Mutational analysis of a nanobody against a small heat shock protein domain

A site made largely of β-strands poses a mixed chemical problem: a binder must satisfy exposed backbone amides and carbonyls while fitting the aliphatic and polar side chains among them. Here the site belongs to an SHSP domain-containing protein from Cylicocyclus nassatus, and the binder is a nanobody. All structures and binding outcomes below come from computation, and none has been measured.

Target sequence: MAKIVNDDSKLSISLNVKQFKPEELSVNLDGRTLKIEGKQEIKEENAYTVRTFVRQWRLPKKVDVEQLKSTLTEDGHLAVDAPKISKKTSTPRSIEIQKTAPPKENEKLNEH

Starting nanobody: EVQLVESGGGLVQAGGSLRLSCVASGITFGLYHMAWYRQPPGNERDWVATITRSLALYADSVKGRFTVSRDNAKNTLYLQMNSLEPEDTATYYCWDKRNNIWGQGTLVTVSS

Computed backbone of the complex, before any changes:
Amino acid sequence: MAKIVNDDSKLSISLNVKQFKPEELSVNLDGRTLKIEGKQEIKEENAYTVRTFVRQWRLPKKVDVEQLKSTLTEDGHLAVDAPKISKKTSTPRSIEIQKTAPPKENEKLNEH
Amino acid sequence: EVQLVESGGGLVQAGGSLRLSCVASGITFGLYHMAWYRQPPGNERDWVATITRSLALYADSVKGRFTVSRDNAKNTLYLQMNSLEPEDTATYYCWDKRNNIWGQGTLVTVSS
Repeated sequence: MAKIVNDDSKLSISLNVKQFKPEELSVNLDGRTLKIEGKQEIKEENAYTVRTFVRQWRLPKKVDVEQLKSTLTEDGHLAVDAPKISKKTSTPRSIEIQKTAPPKENEKLNEH
Repeated sequence: EVQLVESGGGLVQAGGSLRLSCVASGITFGLYHMAWYRQPPGNERDWVATITRSLALYADSVKGRFTVSRDNAKNTLYLQMNSLEPEDTATYYCWDKRNNIWGQGTLVTVSS
């Protein structure tokens, strides 16, 4: 399960990857597509197990992907954080035009 | 054949900084999927950070203090360590995931 915070100032994604060792994880960004992968192979004398996952998000344009940071926490969560590009306040008129930023970043960042 | 050689370790007081280098030979097309590990005295080897083609992933214990980077022109991976604590004392190793090759390690001692 991924936990996502997508507010006016930042995007934060937290994914439980407790089953995977750090060497089994990969985080990559291709353009605005964030991909988190895990692959685990367990080879035993009489058994062979493979576990894999892929989680992928398209990051909204307001997310500053150049400042994206990834951390693996002690409790086994992979956390990805990025600030959003903010506008400087210029005039009351600009602020009042509060035109519709699509309110759906949380929906688009959730895997269904 | 790929070879990795770490350097830059030494004795430093708590709160200090060190920059470790890992010089790679035999690598073509850059240093992708490289990692830093450390082994504290008498303990298991612990993952510190990974750098992929596009992003870096950090252990929680070092986030905000350590930065991994690379210089592909010099075939060198770096680990900048700031705000060092005695618990950072360890032998530090670089690892090339693609070839599963380790360096010989460089000792970092952080005194209180």

Numbering runs sequentially along each chain and follows no antibody scheme. Each step mutates the parent sequence, meaning the best nanobody so far.

The first step combines S54G and L55V in CDR2. Binder Ser54 hydrogen-bonds to target Asn28 and the Leu29 backbone, while Leu55 rests against target Val27, Asn28, Leu29 and Leu68. The modelled interaction gets weaker, and the pair is dropped. Gly54 holds no steady contact and Val55 loses Asn28, although the backbone of binder Ala56 gains a hydrogen bond to target Ser70. Losing the serine's bonds may be the cost, but the mutations are not separated here.

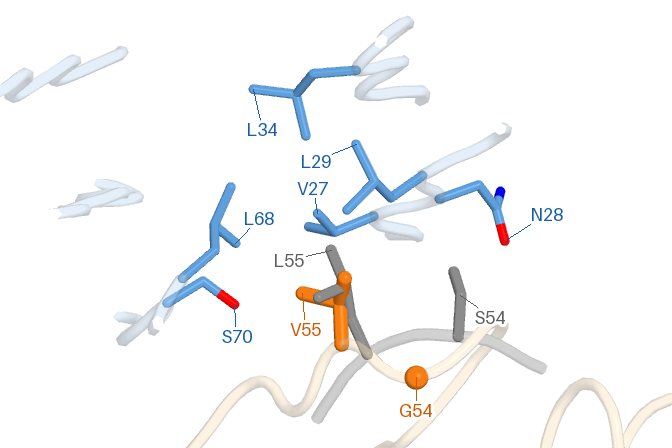
S54G and L55V beside target Val27 to Leu29, with old side chains gray, new ones orange and target residues blue. In every panel, a dashed line is a polar contact in that particular model; the discussion ignores those that don't recur across predictions.

The next mutation is L57I, where the leucine lies against target Ser70, Thr71, Leu72 and Leu78. The calculation strongly favors it, and it enters the parent sequence. Ile57 still meets Ser70 and Thr71 but also reaches target Leu25, Ser26 and Val27. Binder Thr52 gains contact with Ser26, while Ser54 and Leu55 give up packing against target Leu29 and Leu68, respectively. Branching at the β-carbon probably helps the side chain bridge the two strands.

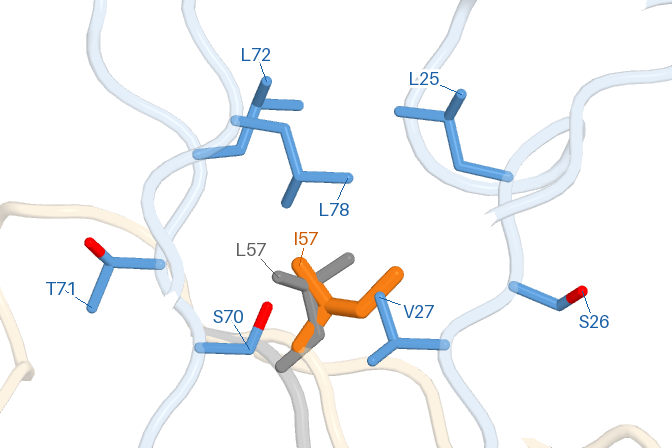
L57I among target Leu25 to Val27 and Ser70 to Leu72.

H33W, L55F and I57L follow together. In the parent sequence, CDR1 His33 bonds to the target's Glu23 backbone, Leu55 covers target Val27 to Leu29, and Ile57 spans both strands. The modelled interaction becomes far weaker, and no reliable arrangement of the complex emerges. Undoing the isoleucine plausibly contributes, as may either bulky ring.

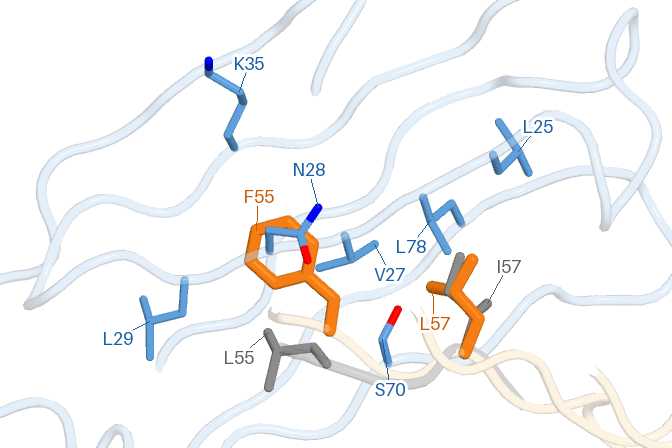
L55F and I57L laid onto the parent's pose, near target Leu25, Val27, Leu29 and Ser70.

L55F is then made alone, replacing the same leucine over target Val27 to Leu29. It is heavily disfavored by the calculation, which cannot place the nanobody with confidence. A rigid aromatic ring may be too large for this patch.

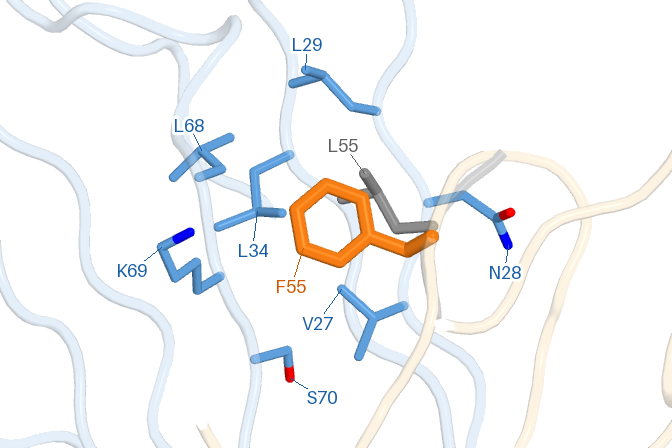
L55F near target Val27 to Leu29 and Leu68.

The next step joins T52V, I57L and Y58V. Binder Thr52 touches target Ser26 and bonds to Asn28, Ile57 bridges the strands, and Tyr58 pairs its backbone with those of target Ser70 and Leu72. A much weaker modelled interaction results, with no dependable binding geometry. Loss of the threonine hydroxyl or the isoleucine's shape could be responsible, though no mutation is isolated.

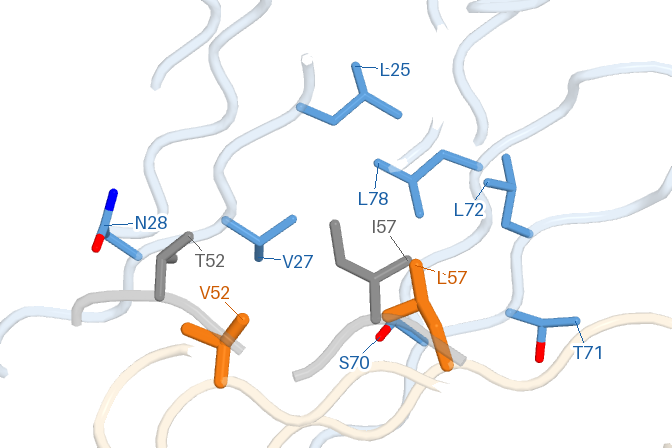
T52V and I57L near target Val27, Asn28 and Ser70 to Leu72.

T52N and R53G alter neighbors that both hydrogen-bond to target Asn28, with Arg53 also lying against it. The modelled interaction gets stronger, and both are carried forward. Asn52 bonds to the target's Leu25 backbone and keeps Ser26, while Gly53 only grazes the surface. Binder Ser54 and Leu55 now pair backbone to backbone with target Val27, although binder Tyr37 loses its bond to target Glu23. Glycine's flexibility may let the loop align with the strand, but the credit belongs to the pair.

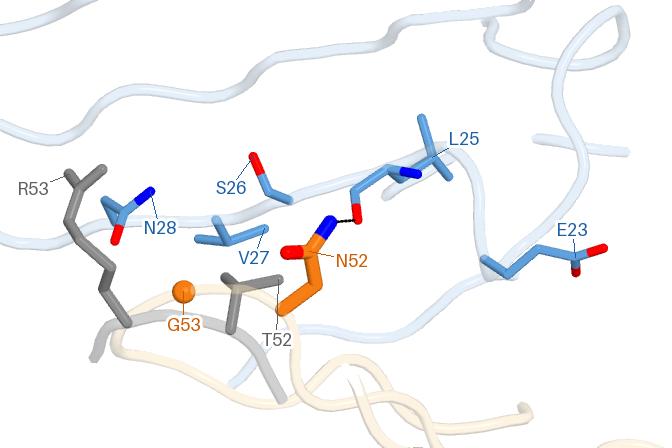
T52N and R53G beside target Glu23 and Leu25 to Asn28.

N52S and Y58R change the asparagine at target Leu25 and Ser26 and the tyrosine paired with target Ser70 and Leu72. The calculation disfavors the combination. Arg58 retains the backbone pairing and Ser52 the bond to Leu25, but the packing against Ser26 goes. At target Glu23, binder His33 lets go and Lys97 gains a bond. Serine may cover too little surface, though an effect of arginine cannot be excluded.

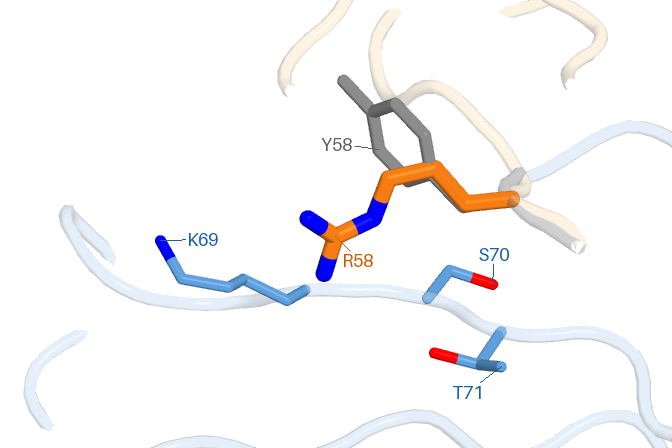
Y58R beside target Lys69 to Thr71.

T50Y and I57W come next. Binder Thr50 skims target Pro22 and Glu23, while Ile57 now sits among target Leu25, Val27, Ser70, Leu72 and Leu78. The modelled interaction weakens sharply, leaving no trustworthy complex. The large rings probably demand more room than is available.

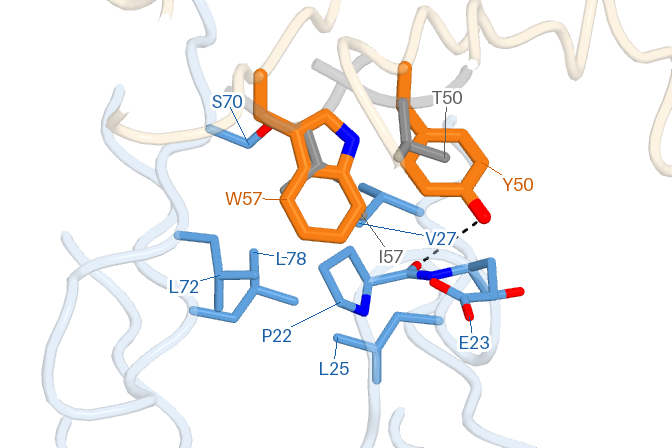
T50Y and I57W near target Pro22, Glu23, Leu25 and Leu72.

G53A and I57L replace the glycine that brushes target Val27 and Asn28 and the isoleucine between the strands. The pair is strongly disfavored by the calculation, and the nanobody's placement becomes uncertain. This agrees with the earlier preference for isoleucine, although alanine might also restrict the loop.

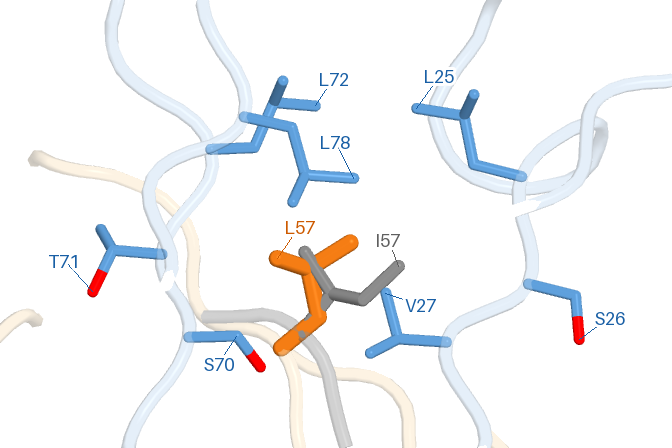
I57L among target Leu25, Val27, Leu72 and Leu78.

F29S, S54N and A56P are made together. Binder Phe29 has no lasting target contact, Ser54 hydrogen-bonds along target Val27 to Leu29, and Ala56 just reaches target Ser70. The modelled interaction strengthens, and all three join the parent sequence. Asn54 keeps those bonds and adds packing against Asn28, whereas Ser29 and Pro56 add no contacts. Binder Asn52 and Lys97 replace His33 in bonding to the target's Glu23 backbone. The larger side chain at 54 or a loop stiffened by proline could explain the gain.

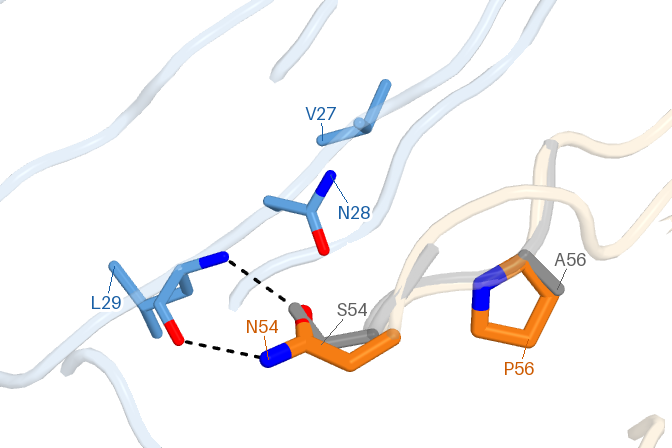
S54N and A56P beside target Val27 to Leu29.

T50V swaps a hydroxyl for a methyl on a residue in faint contact with target Pro22, Glu23 and Leu25. The modelled interaction is essentially unchanged, so threonine stays. Val50 settles against Pro22 and binder Leu55 reaches target Leu68, while Ile57 loses target Ser70. The hydroxyl appears dispensable.

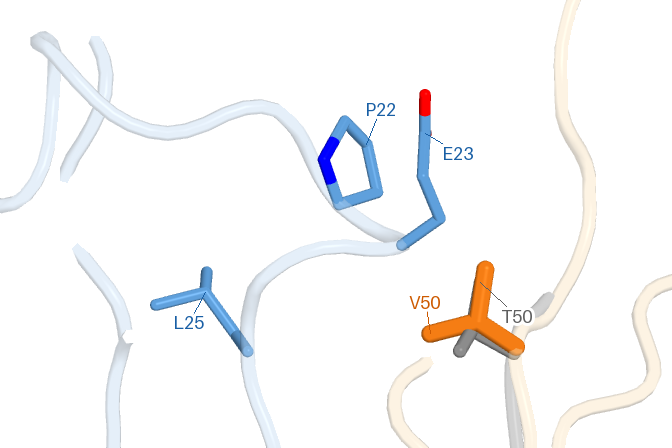
T50V near target Pro22, Glu23 and Leu25.

G53I, P56H and I57T follow. Binder Gly53 lightly touches target Ser26 to Asn28, Pro56 grazes target Ser70, and Ile57 contacts the aliphatic cluster between the strands. The calculation disfavors this variant by a wide margin and yields no convincing complex. A polar threonine may suit the cluster poorly, and the other mutations could distort the loop.

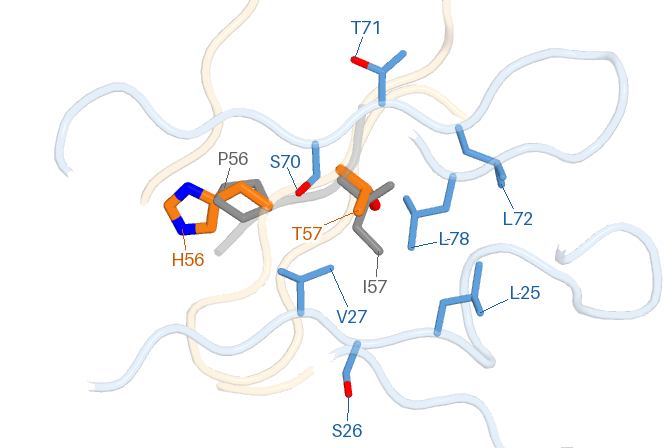
P56H and I57T laid onto the parent's pose, near target Leu25 to Val27 and Ser70 to Leu72.

T50H returns to the threonine at the fringe of target Pro22, Glu23 and Leu25. The modelled interaction gets weaker. His50 presses against Pro22 and Glu23, but binder Asn52 and Lys97 lose their bonds to the Glu23 backbone. The ring seems to gain contact at the expense of more useful hydrogen bonds.

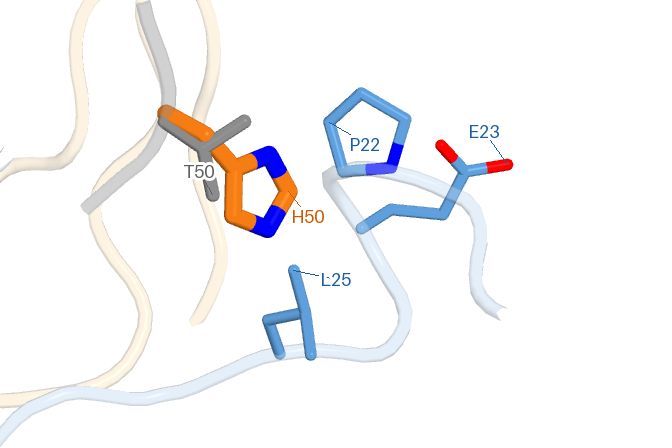
T50H near target Pro22, Glu23 and Leu25.

P56T replaces the proline that scarcely meets target Ser70. The modelled interaction is far weaker, with no well-defined placement. So slight a contact does not explain this. Since alanine was tolerated earlier, β-branched threonine may disturb a loop shape that proline supports.

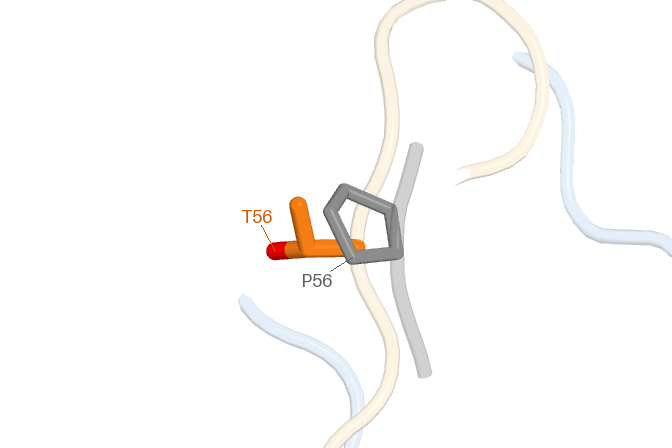
P56T, with no target residue close enough to be drawn.

N52L and I57H alter the asparagine bonded to the backbone of target Glu23 and Leu25 and the isoleucine in the aliphatic cluster. The calculation strongly disfavors them and settles on no reliable structure. Leucine cannot form side-chain hydrogen bonds and histidine brings polarity to a nonpolar patch, so either could be at fault.

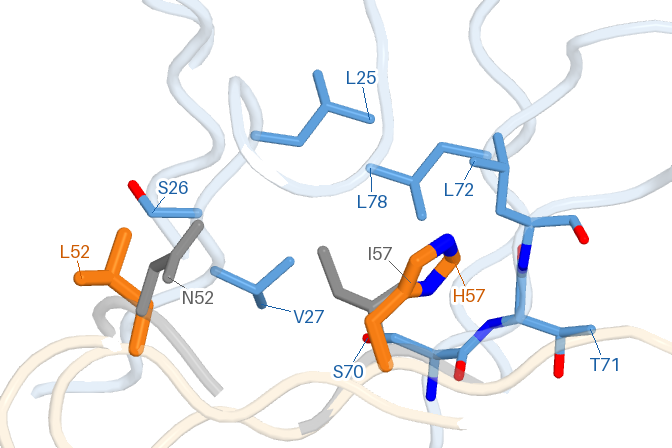
N52L and I57H near target Leu25 to Val27, Leu72 and Leu78.

L55V shortens the leucine that lies against target Val27 and Leu29. The modelled interaction stays about level, and the parent sequence is retained. Val55 preserves the backbone pairing and packing with Val27 while trading Leu29 for target Leu68. This hints that S54G caused the loss in the first step, although the surrounding loop has since changed.

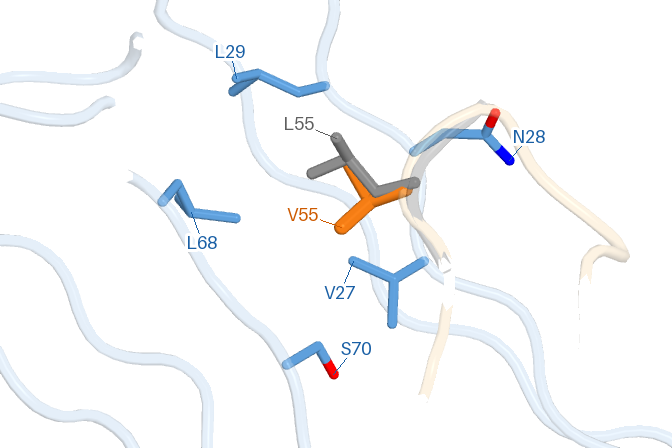
L55V beside target Val27 to Leu29 and Leu68.

The best design overall carries F29S, T52N, R53G, S54N, A56P and L57I. Its interface is confidently predicted, and the calculation favors it far above the starting nanobody.

Final sequence: EVQLVESGGGLVQAGGSLRLSCVASGITSGLYHMAWYRQPPGNERDWVATINGNLPIYADSVKGRFTVSRDNAKNTLYLQMNSLEPEDTATYYCWDKRNNIWGQGTLVTVSS

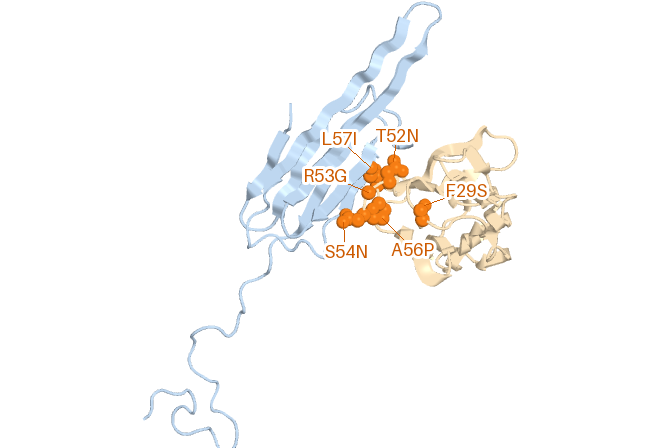
The final complex, with the target pale blue, the binder pale orange and side chains that differ from the start as orange spheres.

The predictions favor a binder whose CDR2 pairs with both target strands, through the backbones of Asn54 and Leu55 at target Val27 and that of Tyr58 at target Ser70 and Leu72. Between the strands, binder position 57 is best served by isoleucine, the clearest individual gain. Asparagines at 52 and 54, glycine at 53 and proline at 56 are also favored, although each arrived with other mutations. Position 55 accepts leucine or valine, and position 50 a compact threonine or valine. Around this core, binder Trp47 covers target Pro22 and Leu72, Asp60 and Lys63 meet target Thr71, and Trp95 and Lys97 meet target Glu23; these positions were not varied. The predictions argue against phenylalanine at 55, histidine at 50, threonine at 56 and leucine at 57, and every combination that removes Ile57 is strongly disfavored.